# Editing a minibinder against a bacterial ferritin/DPS domain-containing protein

The target is a bacterial ferritin/DPS protein domain-containing protein.

Target sequence: MPSPKEARDALARIETAITSLCEEVGAIRKRLDSLDGGNAPMSTPEIIEFLDGYRVAEATAAAGFGAWIATSDTECLRGGLRMVQLREAAHAKLFEERIKELGGSPKAEASEELETFLIGTLGDPDKSDAEKLQTFVAQAGDPKVIEQLEGFAARMDADQETQFLLRAAIQDERTSVEFLHQACELLCGGSTS

Starting minibinder: SKYRLIFLLFIYAFFFGNSDDPEIREEFADIMRKIAKEDSDDDIVYKLRFEDDGSPYIVPVER

Predicted structure:
């Protein structure tokens, strides 16, 4: 067995490697956006592929929120989580219907591994709601996701029905994020000083 | 398509972007790599990366 010092040193090297990987990812994503024509209008086939990925992600998120609701003992949090879950599930269904209206068909399949991961982490009975909110509702990450979704909506001028469906879904995401942030202030806020 | 991977990145950023737990990052990275292999029939293979603040992103790599 390694000594405590040897174990701490190994963990520090792992953390350094992870940080370096994160730096590479950030730089390359910015180049990806440039190469992919980050503001280029989306064609109907690209819109279909976008909605197909989004519907699966939202259905997967709904499963995760369901697991959280099932393991939460905080009544006011569960009430709000039910609404968040329903928004995700409704968006998944609406996007599937829109794909069909656009002449496509839903092709993407949910990842069983991702669903299991989200169910296991959001539904972990050994973590409090405060721990889940602090760990799983990233203040810095949420604005970036919504900004990127708005960027996709801005590329859909040729299909304004989908554009405004997406904008409505984005507003629902803002509302869900605001709820989760407020819930953390309520349930996590006693940790200051 | 790249959008499946992009939206998996959005799930991570939404639920885990404030986490600095390396076990969560590695498990999510493994899921993303598996899904990227499933999409390997595309002209472009995507690799997973993370920013300093924990935000994930993907890199296109031509096969």
């Amino acid at each position: 067995m390694p000594s405590p010092k040897e174990a701490r040193d190994a963990l520090a090297r792992i953390e350094t490697a992870i940080t370096s990987l994160c730096e590479e990812v950030g730089a390359i994503r910015k180049r990806l956006d440039s190469l992919d024509g980050g503001n280029a209008p989306m064609s109907t086939p690209e819109i279909i592929e976008f909605l197909d990925g989004y519907r699966v992600a939202e259905a997967t998120a709904a499963a995760g929120f369901g697991a959280w609701i099932a393991t939460s003992d905080t009544e006011c949090l569960r009430g709000g989580l039910r609404m968040v879950q329903l928004r995700e599930a409704a968006h998944a269904k609406l996007f599937e219907e829109r794909i069909k209206e656009l002449g496509g068909s839903p092709k993407a399949e949910a990842s069983e591994e991702l669903e299991t991961f989200l169910i296991g982490t959001l539904g972990d009975p050994d973590k409090s709601d405060a721990e889940k909110l602090q760990t799983f509702v990233a203040q810095a990450g949420d604005p970036k996701v919504i900004e990127q979704l708005e960027g996709f909506a801005a590329r859909m001028d040729a299909d304004q029905e989908t554009q405004f469906l997406l904008r409505a879904a984005i507003q629902d995401e803002r509302t869900s994020v605001e709820f989760l942030h407020q819930a953390c202030e309520l349930l996590c806020g006693g940790s200051t000083s | 398509s790249k959008y499946r991977l992009i939206f998996l990145l959005f799930i991570y950023a939404f639920f885990f972007g404030n986490s600095d737990d390396p076990e969560i990052r590695e498990e999510f990275a493994d899921i993303m790599r598996k899904i990227a292999k499933e999409d390997s029939d595309d002209d472009i293979v995507y690799k997973l990366r993370f920013e300093d603040d924990g935000s994930p992103y993907i890199v296109p790599v031509e096969r």

All structures and outcomes here come from computational prediction, and none has been confirmed by experiment.

## Trial 1: Y to K at position 3, I to F at position 11, E to W at position 51

In the starting design, the first template, helix 1 residue Y3 hydrogen-bonds to target E46 and lies against E49, F50 and F152. Binder I11 contacts target A57 and L118, and binder E51 pairs with target K144.

The variant comes out far behind in the prediction and has no reliable binding pose. Losing the ring at 3, crowding position 11 or breaking the salt bridge could each contribute.

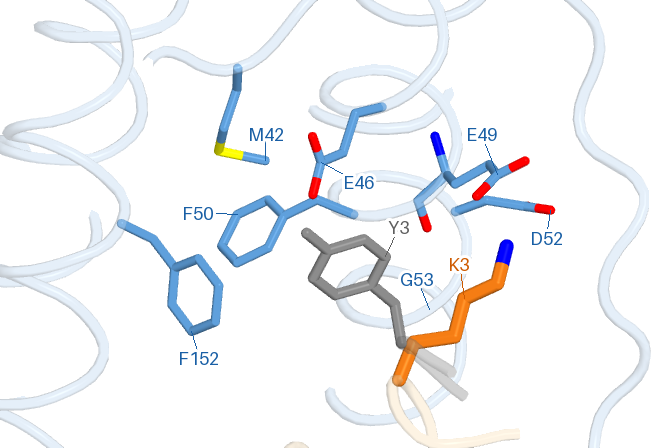
Y to K at position 3, overlaid on the earlier pose near target E46, F50 and F152, with the old side chain gray, the new one orange and target residues blue. Each close-up shows one of several predicted models, with close polar atoms joined by dashes; the text goes by what most predictions agree on, which may be fewer bonds.

## Trial 2: F to L at position 10

Binder F10, on helix 1, rests against target V145, Q148 and L149.

Predicted affinity is lower, and the model cannot place the binder with confidence. Leucine is still hydrophobic, but its short, branched side chain may not reach across this patch.

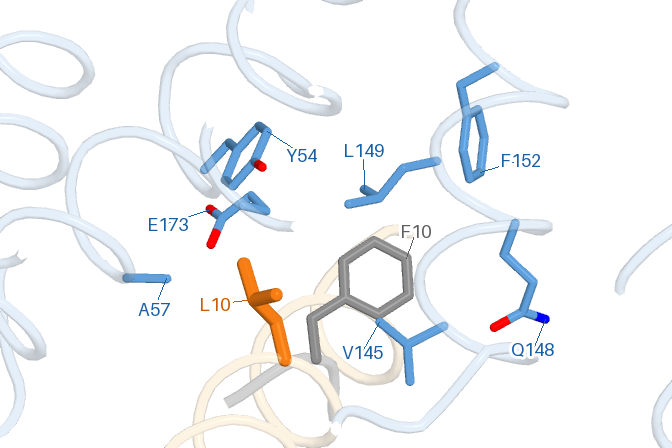
F to L at position 10, near target V145, Q148 and L149.

## Trial 3: R to V at position 4, F to Y at position 15, F to V at position 50, Y to F at position 57

Binder F15 sits among target A61, F65, L118 and L122. Binder R4 grazes target G53 and E109, while the binder's strand residues F50 and Y57 brush target E23.

This set is computed to be strongly unfavorable, with no dependable pose. A hydroxyl in the nonpolar pocket around position 15 is a plausible cost, though the other edits could disturb the binder's fold.

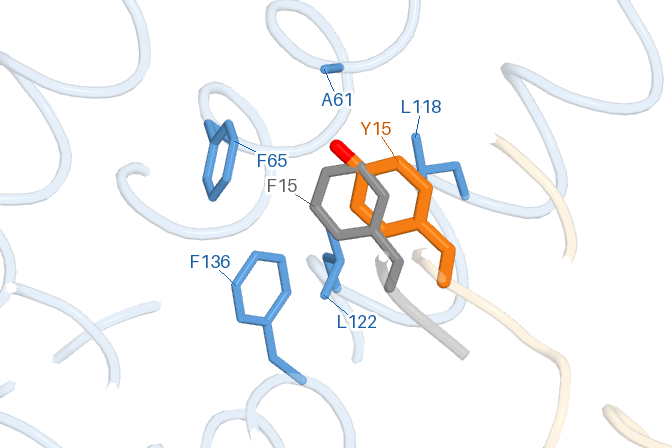
F to Y at position 15, among target A61, F65, L118 and L122.

## Trial 4: F to K at position 14, G to K at position 17, N to G at position 18

Binder F14, late in helix 1, contacts target F65, V177 and L180. In the following loop, G17 has no stable partner and N18 touches target A138.

The edits are predicted to improve binding, and the variant becomes the template. In a shifted pose, K14 forms salt bridges with target E88 and E173 and touches F136. Binder K17 pairs with target D142 and leans on Q139, while G18 makes little contact. Complementing these acidic residues probably helps, though no edit is isolated.

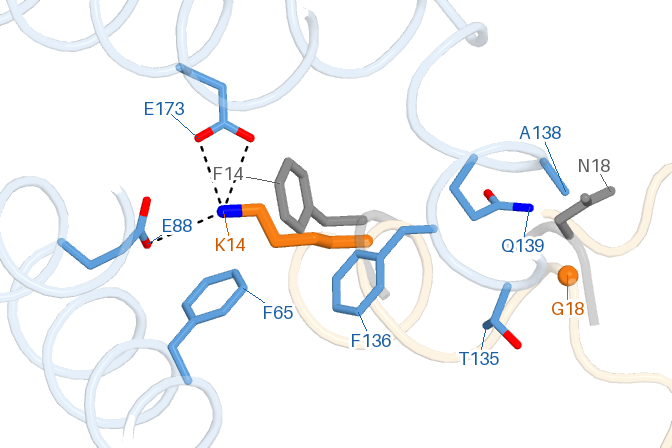
F to K at position 14 and N to G at position 18, near target E88, F136, A138 and E173.

## Trial 5: Y to D at position 3, K to V at position 14, F to Y at position 15, E to R at position 27

Binder Y3, K14 and F15 hold the sites described above, with F15 also reaching target F136. On helix 2, binder E27 touches target F117.

The result is far inferior by the score, and its placement is uncertain. Aspartate at 3 would face the target's acidic E46 and E49, valine cannot make K14's salt bridges, and position 15 again gains a hydroxyl. Any of these might be responsible.

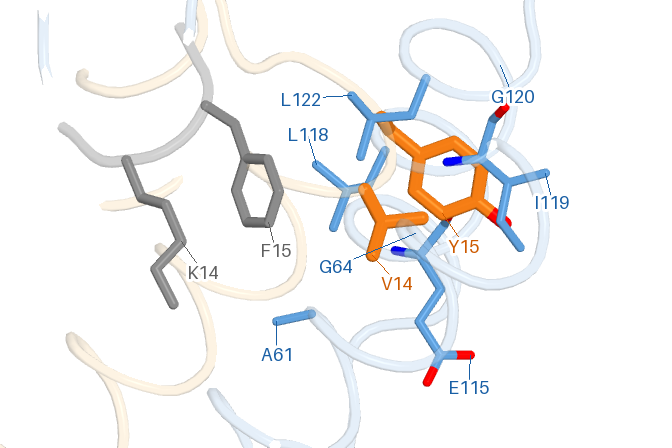
F to Y at position 15 and K to V at position 14, overlaid on the earlier pose near target A61, L118 and L122.

## Trial 6: K to I at position 2, K to I at position 14, F to M at position 15, E to D at position 51

Binder K2 only skims target E46, and E51 now lacks a steady partner. Binder K14 pairs with target E88 and E173, beside F15 in its hydrophobic pocket.

Predicted affinity is much lower, and no convincing pose emerges. Removing both the charge at 14 and the ring at 15 seems the likeliest cause.

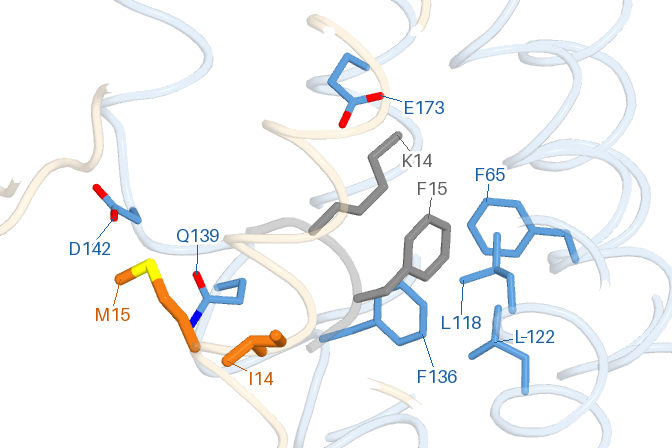
F to M at position 15 and K to I at position 14, overlaid on the earlier pose near target F65, L118, F136 and E173.

## Trial 7: Y to A at position 3, F to Y at position 10, F to Q at position 16, K to E at position 34

Binder Y3 covers target F50 and F152, F10 meets target V145 and L149, and F16 contacts target F117, L118 and T121. Binder K34, on helix 2, pairs with target E113.

The combination is predicted to impair binding severely, leaving the pose unresolved. It removes two rings, adds a hydroxyl to a third and puts like charges together, so several losses may accumulate.

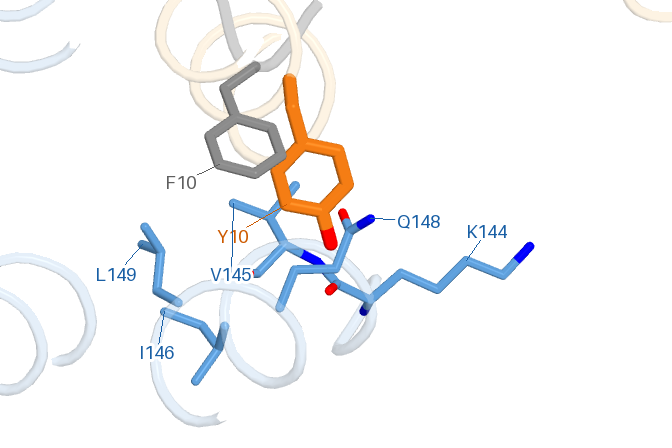
F to Y at position 10, overlaid on the earlier pose near target V145, Q148 and L149.

## Trial 8: I to A at position 24

Binder I24, on helix 2, leans on target F117.

Alanine comes out ahead in the prediction and is carried forward. It hardly reaches F117, but the binder shifts: L8 gains target L114 and F16 regains target F136. Binder K14 keeps target E173 but loses E88, and F15 leaves target A61. Less bulk here may let helix 1 settle more favorably.

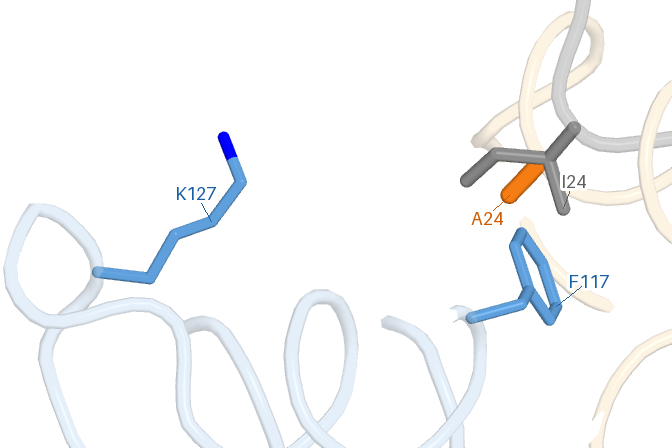
I to A at position 24, beside target F117.

## Trial 9: K to R at position 14

Binder K14 now lies against target V145 and forms a salt bridge with E173.

Arginine is inferior by the score, so lysine stays. R14 pairs with both target E88 and E173 and touches F65, while binder F15 gains hydrophobic contacts. However, binder L8, F16 and D20 lose target L114, F136 and T135, respectively. The larger charged group may secure its own site at the expense of others.

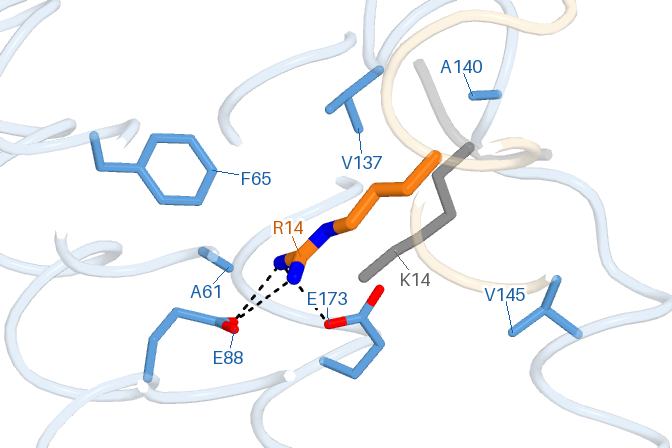
K to R at position 14, near target F65, E88, V145 and E173.

## Trial 10: F to M at position 10, I to L at position 11, E to Q at position 27, P to E at position 60

Binder F10 contacts target V145, Q148 and L149, I11 touches target A57, and E27 touches target F117. Binder P60, in strand 2, has no lasting contact.

Predicted affinity is higher, making this the new template. M10 keeps target Q148 and L149, and L11 and Q27 keep their predecessors' partners. Binder E60 forms backbone hydrogen bonds with target R29 and K30, pairs with the K30 side chain and touches L32. Replacing proline frees a backbone NH, which may enable this attachment, although the gain belongs to all four edits together.

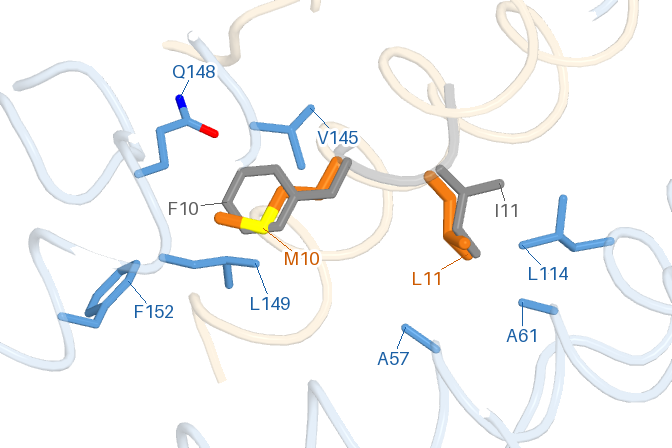
F to M at position 10 and I to L at position 11, near target A57, Q148 and L149.

## Trial 11: F to Y at position 28, K to R at position 34, E to Q at position 51, E to L at position 60

Binder F28, on helix 2, contacts target L114 and F117. Binder K34, E51 and E60 form salt bridges with target E113, R31 and K30, respectively.

In the prediction, this variant falls far behind. Y28 and R34 keep their partners, but the pose moves and Q51 disengages. L60 trades the earlier contacts for target L35 and a backbone hydrogen bond to R31. Removing two acids from this basic patch probably contributes.

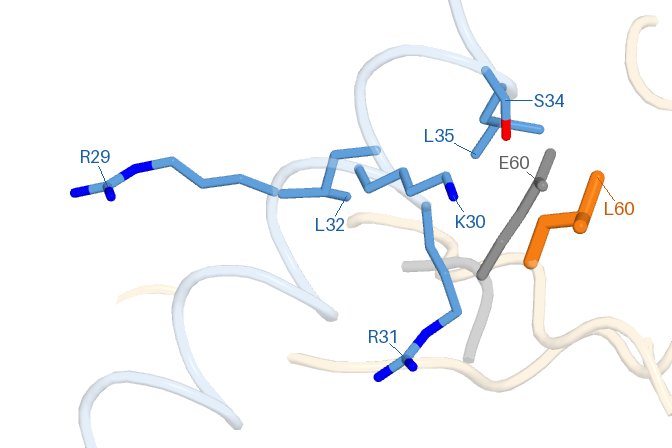
E to L at position 60, near target K30, R31, L32 and L35.

## Trial 12: D to M at position 21, I to V at position 31, V to A at position 59

Binder I31, on helix 2, sits against target E113, L114 and F117. Loop residue D21 just reaches target T135, and strand residue V59 grazes target I28, K30 and R31.

These edits are computed to be highly unfavorable, and the binder finds no trustworthy placement. Shortening I31 may thin the hydrophobic contact, while the other two edits could affect the fold.

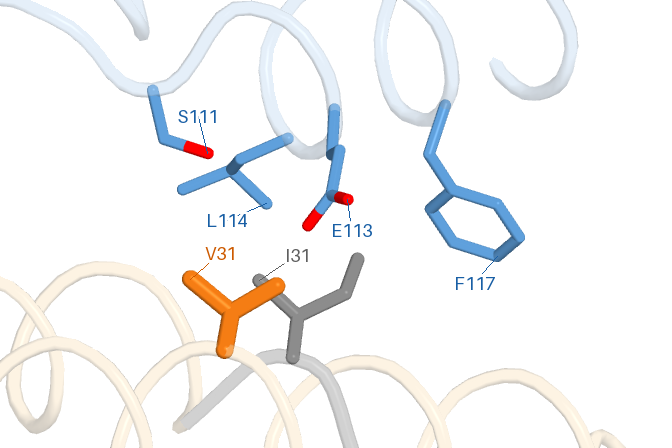
I to V at position 31, near target E113, L114 and F117.

## Trial 13: F to Y at position 28

The ring of binder F28 lies on target L114 and F117.

Tyrosine alone is predicted to impair binding. It keeps both partners, but the binder moves, gaining some contacts and losing others, including F7 with target A57 and D20 with target T135. The hydroxyl may be awkward in these nonpolar surroundings. The drop is smaller than in trial 11, suggesting that the other edits there also carry a cost.

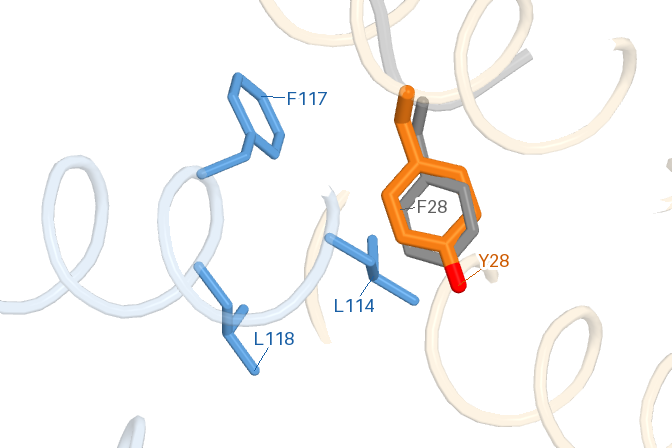
F to Y at position 28, beside target L114, F117 and L118.

## Trial 14: K to E at position 14, A to I at position 29, L to I at position 48, D to E at position 52

Binder K14 pairs with target E88 and E173. Binder A29 in helix 2, L48 in strand 1 and D52 in a loop have no consistent target contact.

The variant is superior by the score and becomes the template. The pose shifts, and E14 hydrogen-bonds to the target backbone at G141 and D142. Binder R4 gains target V56, and L8 gains target A57 and L114. Position 14 apparently has an alternative polar site that suits the opposite charge. The other three residues remain off the interface but might help through the fold.

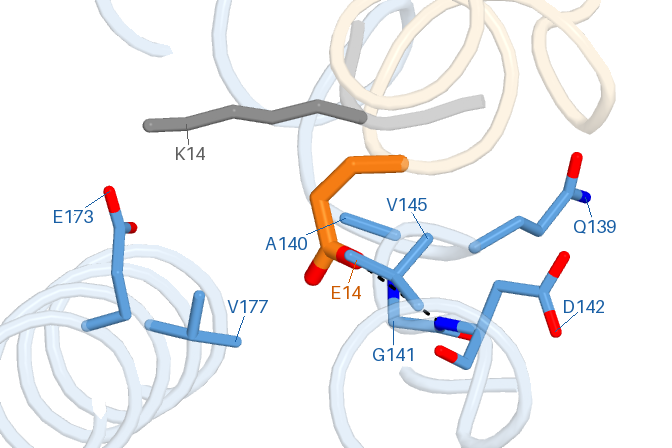
K to E at position 14, near target G141, D142 and E173.

## Trial 15: A to V at position 13, G to A at position 18, I to V at position 31

Binder A13 lightly touches target D142 and V145, and G18 skims target Q139. Binder I31 spans target E113, L114 and F117.

Predicted affinity is far lower. V13 and A18 make closer contact with those neighbors, but V31 loses target F117, and binder R4, L8 and E14 each lose some packing. Added bulk near the target's loop may displace helix 1. Valine at 31 is again suspect, though never tested alone.

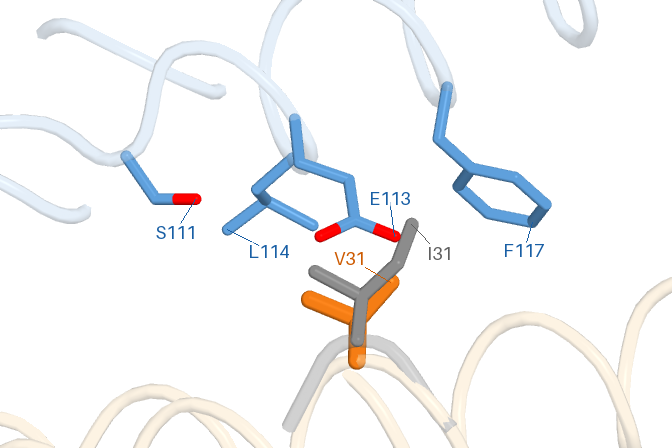
I to V at position 31, near target S111, E113, L114 and F117.

## Trial 16: K to E at position 17, I to L at position 29, E to D at position 51, S to E at position 55

Binder K17 pairs with target D142, and E51 with target R31. Binder S55, in strand 2, brushes target D142 and K144, while I29 is off the interface.

This set comes out behind in the prediction. Binder E17 and E55 both pair with target K144, D51 switches to target K30, and L29 stays out of contact. Binder E14 loses its hydrogen bond to the target's D142 backbone. The new salt bridges apparently do not compensate for the loosened hold on this loop.

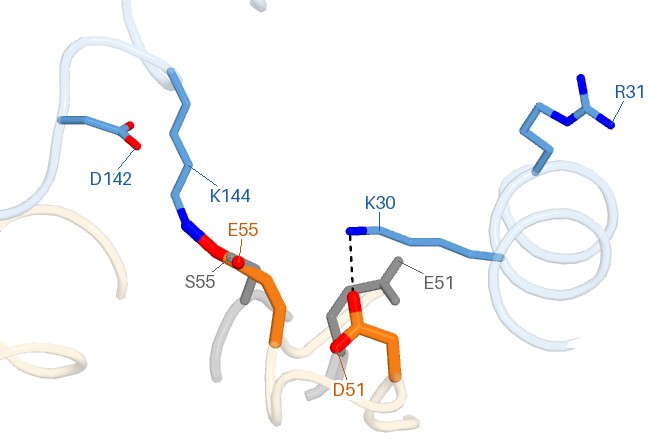
E to D at position 51 and S to E at position 55, near target K30, R31, D142 and K144.

## Trial 17: R to M at position 4, M to H at position 10, A to Y at position 13, F to V at position 15

Binder R4 touches target V56 and hydrogen-bonds to the E109 backbone. Binder M10 covers target V145, Q148 and L149, A13 grazes target D142 and V145, and F15 contacts target A140 and L180.

The edits are computed to be very unfavorable. H10 and Y13 add hydrogen bonds to target Q148 and D142, but M4 loses the bond to E109, and V15 reaches only target F136. Binder F16 loses that residue, and E14 loses part of its hold on the loop. A smaller side chain at 15 and crowding at 13 are plausible causes.

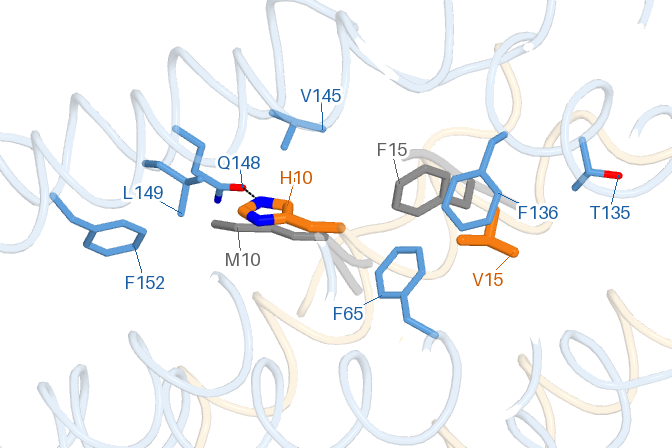
M to H at position 10 and F to V at position 15, near target F136, V145, Q148 and L149.

## What the predictions favor

The best design comes from trial 14 and includes the edits from trials 4, 8 and 10. Its predicted affinity is far higher than the starting design's, and its interface is modelled with confidence.

Final minibinder: SKYRLIFLLMLYAEFFKGSDDPEAREQFIDIMRKIAKEDSDDDIVYKIRFEEDGSPYIVEVER

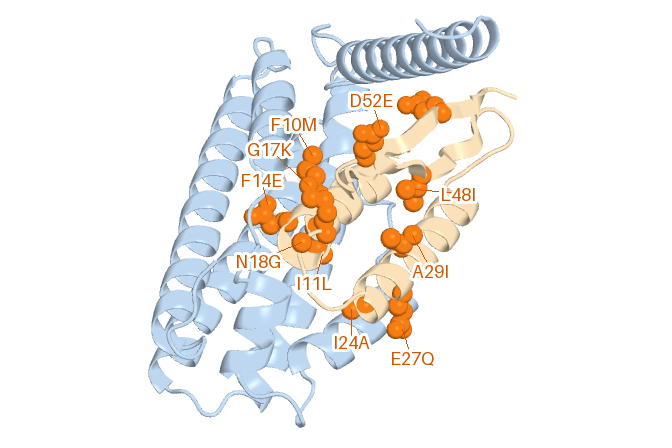
The final complex, with the target pale blue, the binder pale orange and side chains that differ from the start shown as orange spheres.

The predictions favor a hydrophobic face on helix 1. Binder Y3 and F7 share target F50, with Y3 also hydrogen-bonding to E46. Binder L8 and L11 cover target A57, A61 and L114, F15 meets target A140 and L180, and F16 meets target F117, L118 and F136. Position 10 seems to need reach toward target L149, which phenylalanine or methionine supplies. On helix 2, the predictions favor phenylalanine at 28 and isoleucine at 31 against target L114 and F117, with small alanine at 24.

Around this core, the favored design places binder E14 against the target backbone at G141 and D142. Binder K17, K34, E51 and D53 complement target D142, E113, R31 and K144, respectively. Binder E60 is retained, but its earlier contacts do not persist in the final model.

Single edits argue against leucine at 10, tyrosine at 28 and arginine in place of lysine at 14. Grouped edits suggest, less firmly, avoiding replacement of Y3 or F15, shortening of I31 and added bulk at 13. Extra salt bridges or hydrogen bonds are not favored when they come at the expense of the surrounding fit.